# Editing a minibinder against a Novosphingobium protein

The target is a carboxymuconolactone decarboxylase-like domain-containing protein from an unclassified Novosphingobium.

Target sequence: MGEDALTDKWAKGVEVFDAVYGKGSAKMVASVPRSPYLTETVEHLFGDIWATSALSIRDKRLMVIGATTMLGRADLLEIQIAGAILNGEITDEQFEEMKLLMLFYAGAGNTTALSQGIDMARKRAATLREED

Starting binder sequence: SERRRALEQIAEDALEEVAEEKGKGPDHPRYASWRSKLSFGLAFLSPDDFPDEEAAEETIREALEDIIRR

Co-folded model of the target and the binder:
């Protein structure tokens, strides 16, 4: 077994990345030069933090979706929600409840971005599942 | 941003070129799927992750060879 600590940490991070966003999602990330920022993202954010188990991937994702909703960025929300759909984490009824909750905690503008992100992610997930 | 738009244009041009090299045009039934897979992978990266536009094009074309070749 490869016991090179650097190689093992990167490979673990790639594996967790795929678990969060769908199989194969890390492919392009893993092919670019490894900046210090990207190394911390893959090895630490994914390999260490997302890899913890007291909160499931789903529970962590809900926290990230809540935080991202406050940014009002439908494009970032699409990425998280596509992962949720591919992993079967959140039902349609749950998406509706999320929008209702965030309306009061993040406001209508930011929740519009959440609604747009959900719509975009449904389309994305459908195309990602198609023919592979 | 202007750099992000340039990156997206590189990706769109590369998709068209690689698909054409393989005899597959925009009417191909899986073209939208290939575009989706490319843009999804690219969404995790910033223009700063590439040393220059040539490196970005190289990475994108390599990914497309895998996406379309399957």
């Amino acid at each position: 077994m490869g016991e090179d600590a650097l190689t093992d940490k990167w490979a673990k991070g790639v594996e967790v990345f795929d678990a969060v966003y769908g199989k194969g999602s890390a492919k392009m990330v893993a092919s670019v030069p490894r900046s210090p920022y990207l190394t911390e993202t893959v090895e630490h954010l994914f390999g260490d933090i997302w890899a913890t188990s007291a909160l499931s991937i789903r529970d962590k994702r809900l926290m990230v979706i809540g935080a991202t909703t406050m940014l009002g960025r439908a494009d970032l929300l699409e990425i998280q929600i596509a992962g949720a759909i591919l992993n079967g984490e959140i039902t349609d009824e749950q998406f509706e409840e999320m929008k209702l909750l965030m309306l009061f905690y993040a406001g209508a503008g930011n929740t519009t971005a959440l609604s747009q992100g959900i719509d975009m992610a449904r389309k994305r997930a459908a195309t990602l599942r198609e023919e592979d | 941003s202007e750099r992000r738009r340039a990156l997206e244009q590189i990706a769109e041009d590369a998709l068209e070129e690689v698909a054409e090299e393989k005899g597959k045009g925009p009417d191909h039934p899986r073209y939208a799927s290939w575009r989706s897979k490319l843009s999804f992978g690219l969404a995790f990266l910033s223009p700063d992750d590439f040393p220059d536009e040539e490196a970005a094009e190289e990475t994108i074309r390599e990914a497309l060879e895998d996406i379309i070749r399957r």

Every structure here is predicted, and each edit's effect comes from comparing computed interfaces rather than from measurement.

Variant 1. G41E gives a side chain to the binder's Gly41, which lies in helix 2 and only grazes the target's Met28. The G41E form is predicted to grip the target more tightly than the start, and becomes the running best. Glu41 rests against Met28 and hydrogen bonds to its backbone, while the binder's Asp66 loses its packing against the target's Lys27. The gain probably comes from reaching a backbone group that glycine leaves unused.

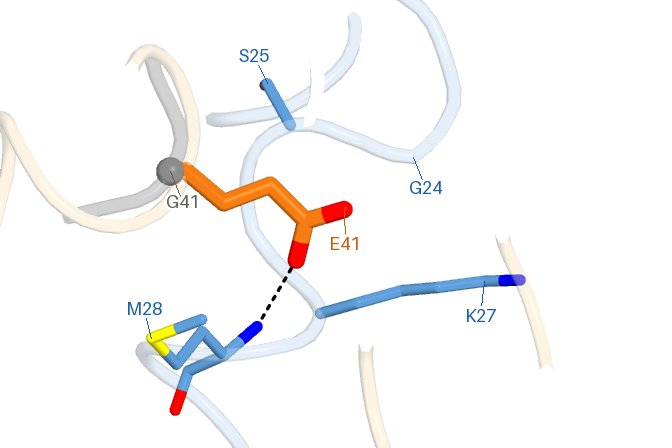
G41E near the target's Gly24, Ser25, Lys27 and Met28, with the old side chain gray, the new one orange and target residues blue. Dashes in these pictures mark polar contacts in a single prediction; the text goes by what most predictions agree on, which may be fewer bonds.

Variant 2. F40V shrinks the binder's Phe40, a helix 2 residue lying against the target's Ile79, Ala82, Arg124 and Leu128. This variant's predicted binding falls far short of the running best. The model cannot place it reliably, so there are no new contacts to read. Valine is probably too short to span the surface that the ring covers.

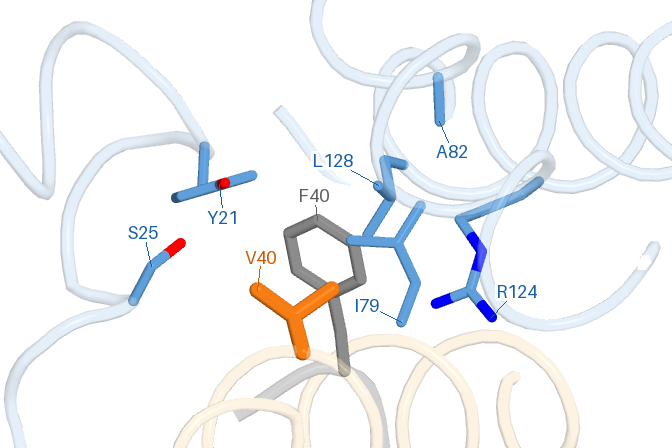
F40V with the target's Ile79, Ala82, Arg124 and Leu128.

Variant 3. F44I replaces the binder's Phe44, further along helix 2, which nestles against the target's Phe17, Tyr21 and Ile79. In the prediction, F44I appears to compromise binding severely. No dependable arrangement of the complex emerges. Isoleucine is also hydrophobic, so this partly aromatic patch seems to need the size and flat face of a ring as well.

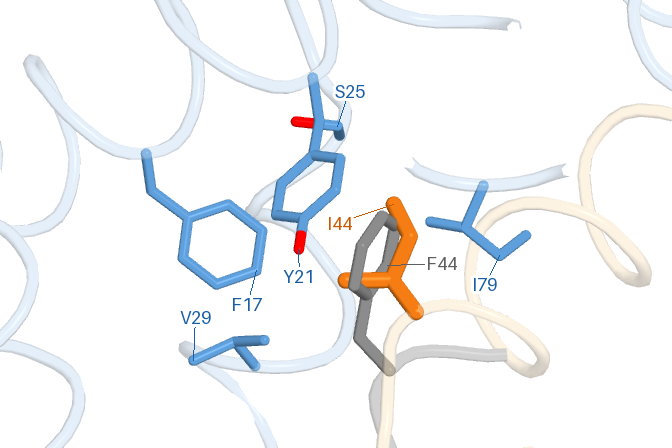
F44I with the target's Phe17, Tyr21 and Ile79.

Variant 4. K37W puts a bulky ring in place of the binder's Lys37, which leans from helix 2 onto the target's Leu128. Computationally, the binder carrying K37W binds much less favorably than the running best. The binder shifts, and Trp37 meets the target's Tyr21, Ser25 and Ile79. The binder's Arg30 loses its packing and backbone hydrogen bond with the target's Glu131 and approaches the like-charged Arg124, which also loses its hydrogen bond to the binder's Ser36. The ring seems to find a surface at the expense of the surrounding fit.

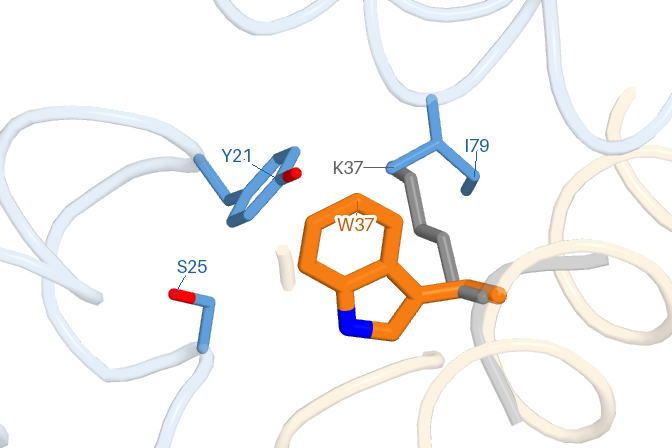
K37W with the target's Tyr21, Ser25 and Ile79, the old binder laid onto the new pose.

Variant 5. L45F enlarges the binder's Leu45, which sits in the loop after helix 2 and contacts the target's Met28, Val29 and Val32. The L45F form is predicted to grip the target far less tightly. Its placement is too uncertain to interpret. A rigid ring may fit poorly among aliphatic side chains that suit leucine.

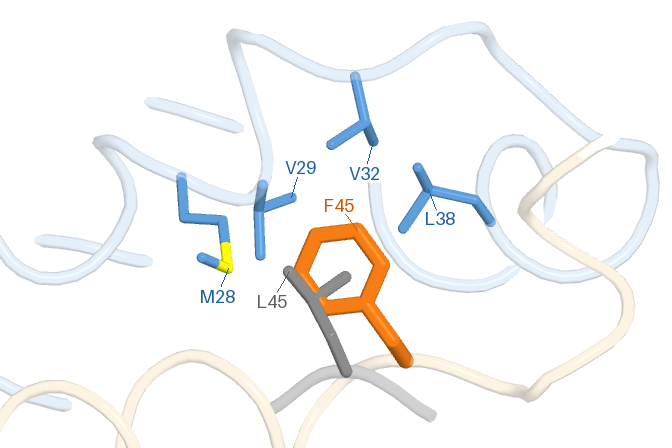
L45F with the target's Met28, Val29 and Val32.

Variant 6. F40Y adds a hydroxyl to the binder's Phe40, the ring that meets the target's Ile79, Ala82, Arg124 and Leu128. This variant's predicted binding outperforms the running best, and F40Y is carried forward with G41E. Tyr40 keeps those contacts, extends to the target's Tyr21 and Ser25, and hydrogen bonds to the Tyr21 backbone. Unlike valine, it preserves the aromatic surface, and the polar partner for its tip probably explains the gain.

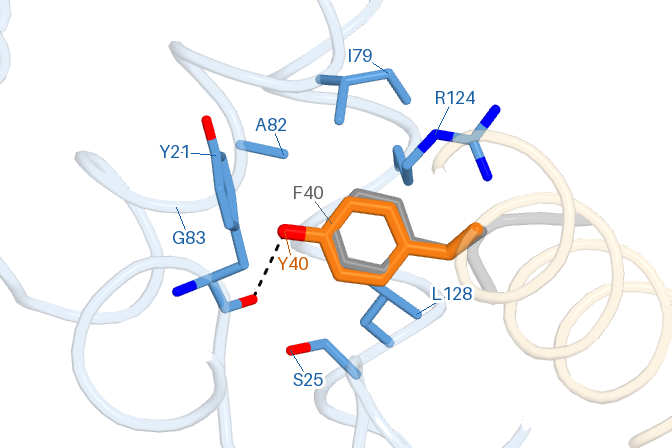
F40Y with the target's Tyr21, Ser25, Ile79, Ala82, Arg124 and Leu128.

Variant 7. A63L lengthens the binder's Ala63, in helix 3, which makes only glancing contact with the target's Met28. According to the model, A63L appears to weaken binding greatly. The complex has no trustworthy geometry, and the old contact does not explain so large a loss. One unfavorable side chain says little about what else the position might accept.

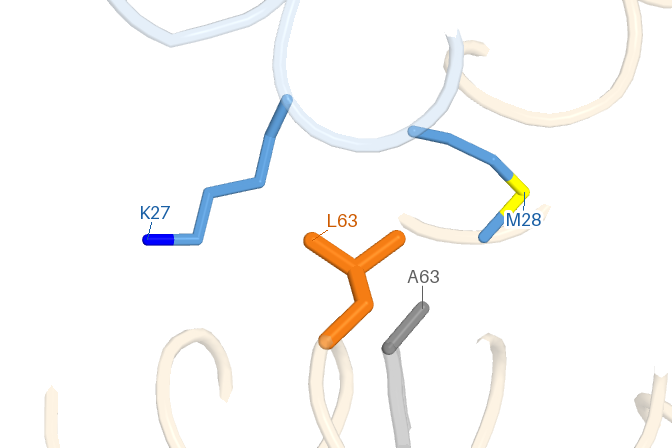
A63L with the target's Lys27 and Met28.

Variant 8. F44N puts a small amide where the binder's Phe44 meets the target's Phe17, Tyr21 and Ile79. Computationally, the binder carrying F44N compares very unfavorably with the running best. The model again settles on no reliable placement. Asparagine probably covers too little of this patch, and burying a polar group without a partner is costly.

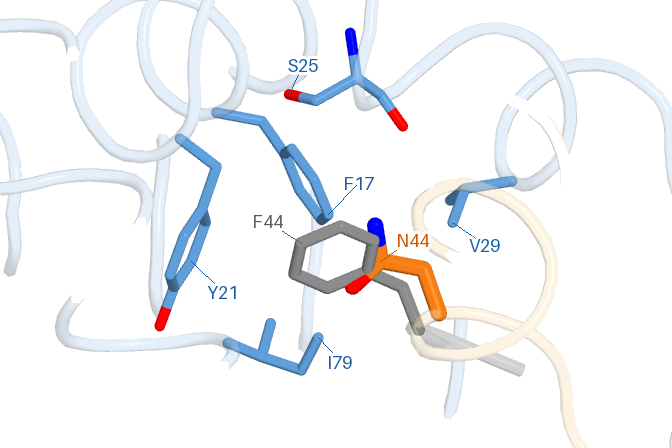
F44N with the target's Phe17, Tyr21 and Ile79, the variant laid onto the earlier design's pose.

Variant 9. L42K introduces a charge at the binder's Leu42, a helix 2 residue resting against the target's Met28. The L42K form is predicted to grip the target less tightly. Lys42 still contacts Met28, as the hydrocarbon stem of lysine allows, but gains no polar partner on the target. It is probably a poorer match for methionine than the wholly nonpolar leucine.

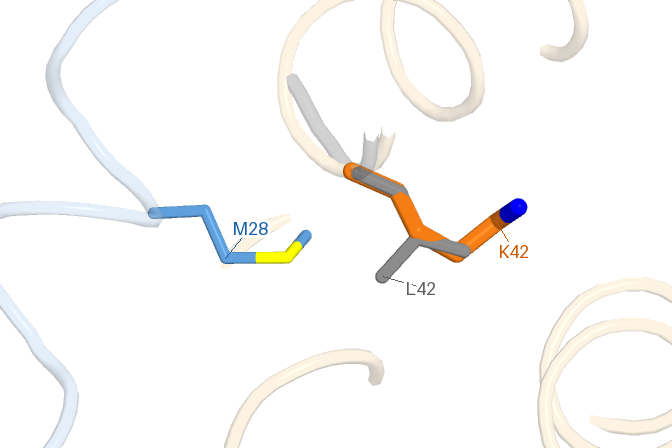
L42K with the target's Met28.

Variant 10. E41N+L45F changes the binder's Glu41, which touches the target's Met28 and hydrogen bonds to its backbone, and Leu45, which lies against Met28, Val29 and Val32. This variant's predicted binding underperforms the running best by a wide margin. No credible structure of the complex results. L45F was very damaging alone in variant 5 and could account for this loss, so the effect of Asn41 cannot be read here.

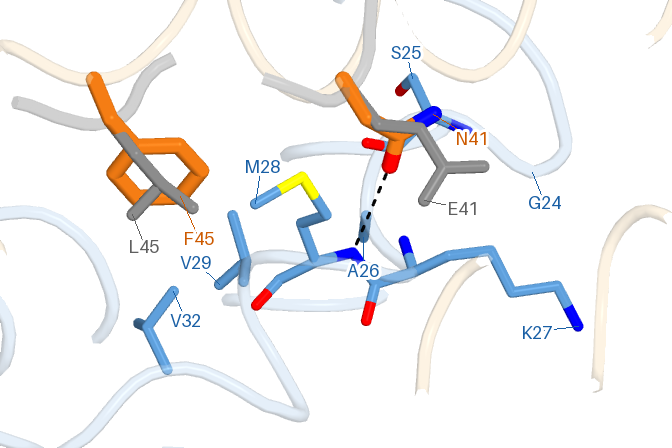
E41N+L45F with the target's Gly24, Lys27, Met28, Val29 and Val32.

Variant 11. E41L makes the binder's Glu41 nonpolar at the spot where it packs and hydrogen bonds with the target's Met28. In the prediction, E41L appears to compromise binding badly. The model cannot position the binder with confidence. Glycine was tolerated here, so the missing hydrogen bond is unlikely to be the whole story. Leucine may also crowd target backbone groups that it cannot satisfy.

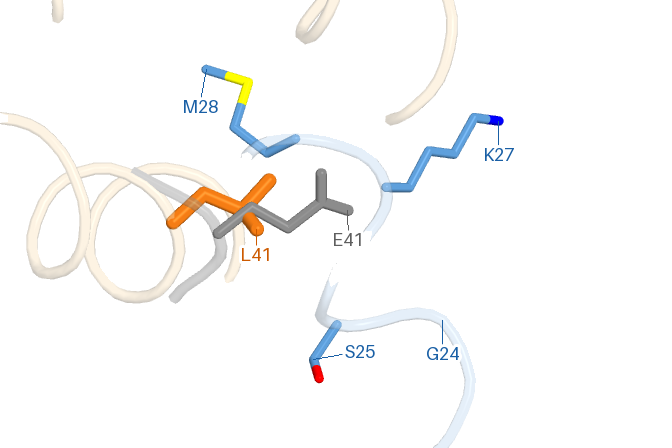
E41L with the target's Gly24, Ser25, Lys27 and Met28.

Variant 12. K37E+L38S alters neighbors in the binder's helix 2: Lys37, which contacts the target's Leu128, and Leu38, which just brushes Met28. Computationally, the binder carrying both binds far less favorably than the running best. Its position on the target is unresolved. Glu37 could be repelled by the target's Glu130 and Glu131, and serine could weaken the helix, but the two effects cannot be separated.

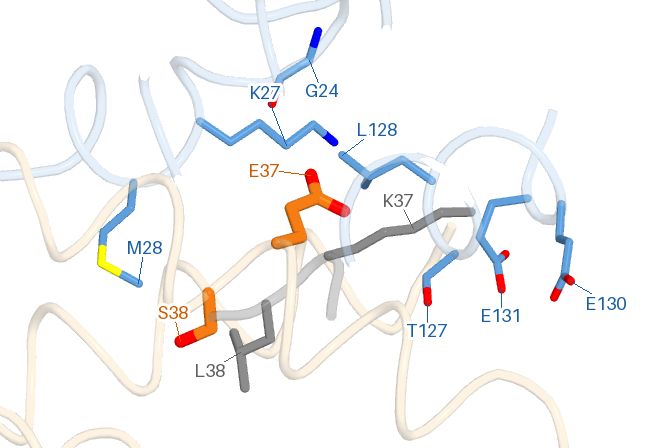
K37E+L38S with the target's Met28, Leu128, Glu130 and Glu131.

Variant 13. L45F returns as a single edit, now with Tyr40 present, at the binder leucine that touches the target's Met28, Val29 and Val32. This form is predicted to grip the target much less tightly than the running best. Once more there is no dependable placement. The agreement with variant 5 suggests a local misfit that better contacts at position 40 cannot offset.

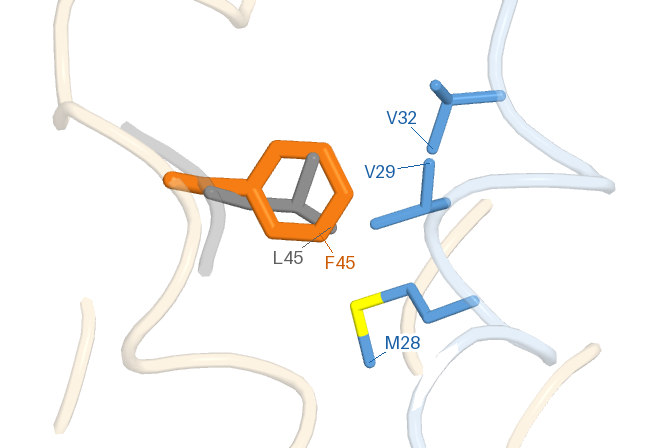
L45F with the target's Met28, Val29 and Val32.

Variant 14. W34K replaces the binder's Trp34, a helix 2 residue with no consistent contact with the target. This variant's predicted binding falls well below the running best. Lys34 forms a salt bridge with the target's Glu131, and the binder's Ser33, Leu38 and Glu41 pick up packing contacts. However, the binder's Ser36 and Ser39 lose their hydrogen bonds to the target's Thr127 and Arg124, and its Arg30 stops resting against Glu131. Trp34 may support the binder's own structure, holding helix 2 where those serines can reach their partners.

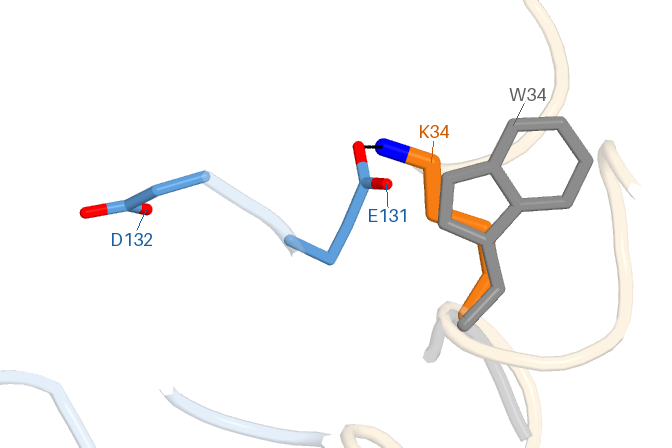
W34K with the target's Glu131 and Asp132.

Variant 15. Y40R replaces the binder's Tyr40, which hydrogen bonds to the target's Tyr21 backbone and contacts Tyr21, Ser25, Ile79, Ala82, Arg124 and Leu128. According to the model, Y40R appears to reduce binding sharply. Arg40 hydrogen bonds to the target's Ser25 and the Lys23 backbone and still touches Ser25 and Leu128, but gives up the rest. The binder's Ser36 also gains contact with Leu128. These additions apparently cannot replace the broad packing of a ring.

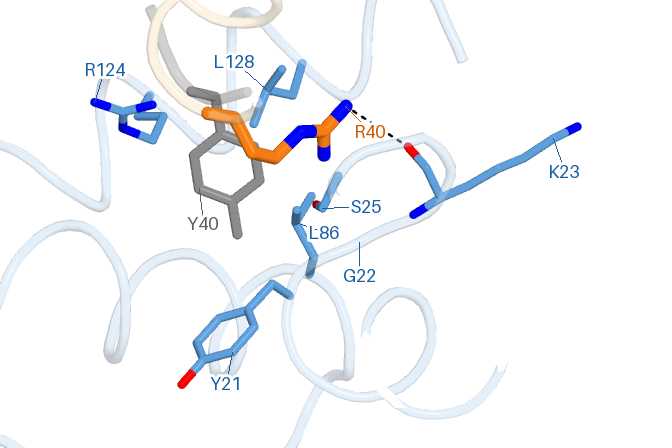
Y40R with the target's Tyr21, Lys23, Ser25, Arg124 and Leu128.

Variant 16. L45A+P51L changes two binder loop residues: Leu45, against the target's Met28, Val29 and Val32, and Pro51, against its Pro33. Computationally, the binder carrying this pair compares very poorly with the running best. Ala45 hardly reaches Met28 and Val29, and Leu51 only skims Pro33. The binder's Asp49 moves against the target's Val32, while its Glu41 loses the hydrogen bond to Met28. Lost hydrophobic packing and a looser loop are both plausible causes, and neither edit is isolated.

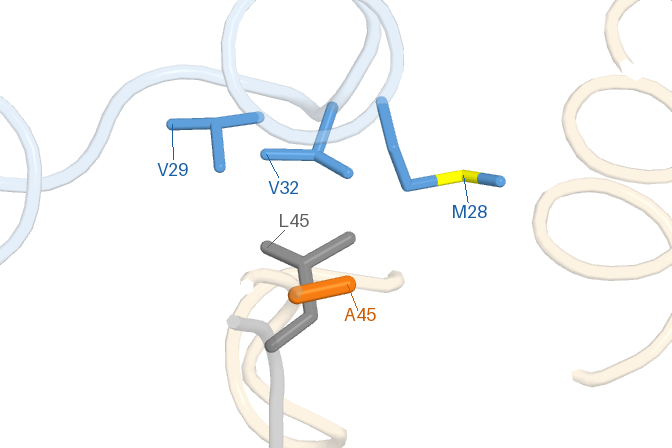
L45A with the target's Met28, Val29 and Val32.

Variant 17. E41N+A63F changes the binder's Glu41, which touches the target's Met28 and bonds to its backbone, and Ala63, which grazes the same methionine from helix 3. The E41N+A63F form is predicted to grip the target more tightly, and becomes the running best with Tyr40 retained. Asn41 keeps the Met28 contact and hydrogen bonds to the target backbone at Gly24, Lys27 and Met28, while Phe63 lies against Lys27 and Met28. An amide can both donate and accept hydrogen bonds, which suits exposed backbone, and a flat ring may fit where leucine did not. Neither edit is tested alone, so the credit belongs to the pair.

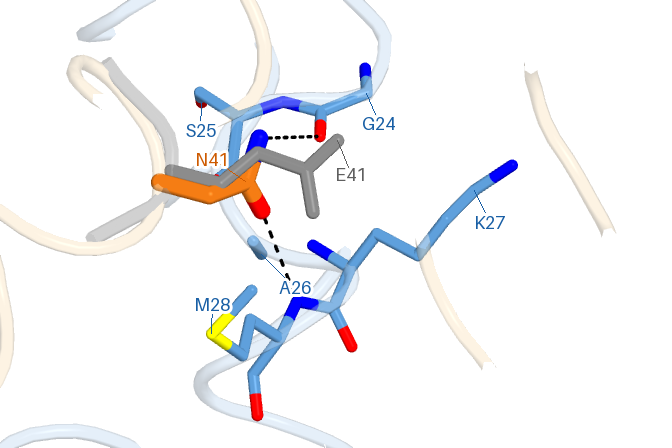
E41N with the target's Gly24, Lys27 and Met28.

Variant 18. S33N+K37I edits helix 2 where the binder's Ser33 hydrogen bonds to the backbone of the target's Thr127 and its Lys37 leans on Leu128. This variant's predicted binding greatly underperforms the running best. The model offers no convincing arrangement. Asparagine may be too long for the serine's bond, or branched isoleucine may fail to lie along Leu128 as flexible lysine does. Either or both could be responsible.

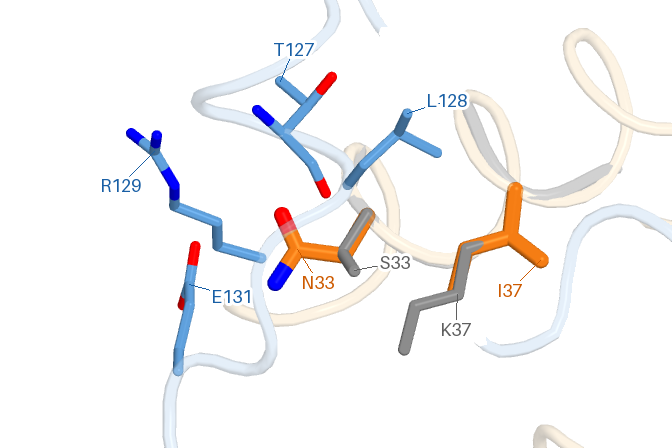
S33N+K37I with the target's Thr127 and Leu128, the variant laid onto the earlier design's pose.

Variant 19. F44N is tried again, now alongside Asn41 and Phe63, at the binder ring that contacts the target's Phe17, Tyr21 and Ile79. In the prediction, F44N appears to compromise binding heavily. This time the complex can be placed, with Asn44 touching Phe17 and Tyr21 but no longer Ile79. The binder's Tyr40 gains hydrogen bonds to the target backbone at Ile79 and Gly83, while its Asn41 loses the one to Gly24. As in variants 3 and 8, a smaller side chain probably leaves the patch underfilled.

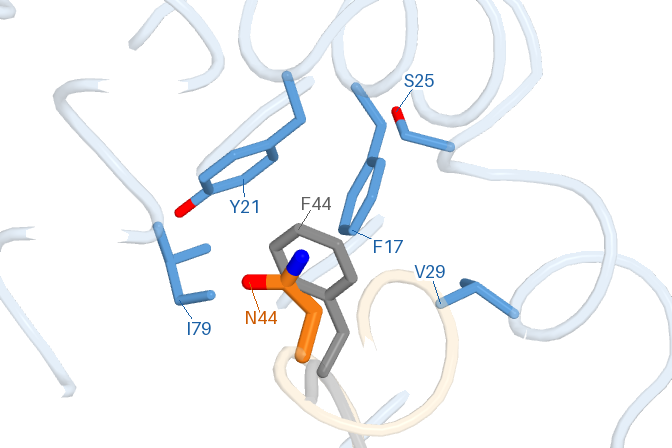
F44N with the target's Phe17, Tyr21 and Ile79.

The best design overall is variant 17, which differs from the start by F40Y+G41N+A63F and is predicted to bind far better, with a confidently modelled interface.

Final binder sequence: SERRRALEQIAEDALEEVAEEKGKGPDHPRYASWRSKLSYNLAFLSPDDFPDEEAAEETIREFLEDIIRR

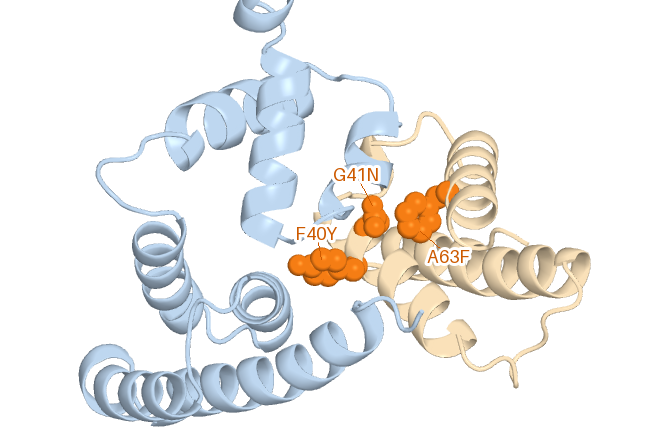
The whole final complex, with the target pale blue, the binder pale orange and the side chains that differ from the start as orange spheres.

Against this target, the predictions favor a binder whose helix 2 presents aromatic rings at positions 40 and 44. Tyrosine does best at 40, spanning the target's Ile79, Ala82, Arg124 and Leu128 while bonding to the Tyr21 backbone. Phenylalanine at 44 fills the patch formed by the target's Phe17, Tyr21 and Ile79. Smaller or charged replacements for these rings fare poorly, even when new hydrogen bonds appear.

Around the target's Met28, the predictions favor leucine at binder positions 42 and 45 and a polar side chain at 41 that can bond to the target backbone. The best combination pairs Asn41 with Phe63, which lies against the target's Lys27 and Met28. They disfavor leucine at 41 or 63, lysine at 42 and phenylalanine at 45.

At the edges, the predictions favor keeping the binder's Ser33, Ser36 and Ser39 hydrogen bonded to the target's Thr127 and Arg124, its Lys37 along Leu128, and its Pro51 against Pro33, though several of these are tested only in pairs or not at all. They also favor keeping the binder's Trp34 despite its lack of steady target contact, and avoiding edits that gain a salt bridge or a new packing surface by disturbing the surrounding fit.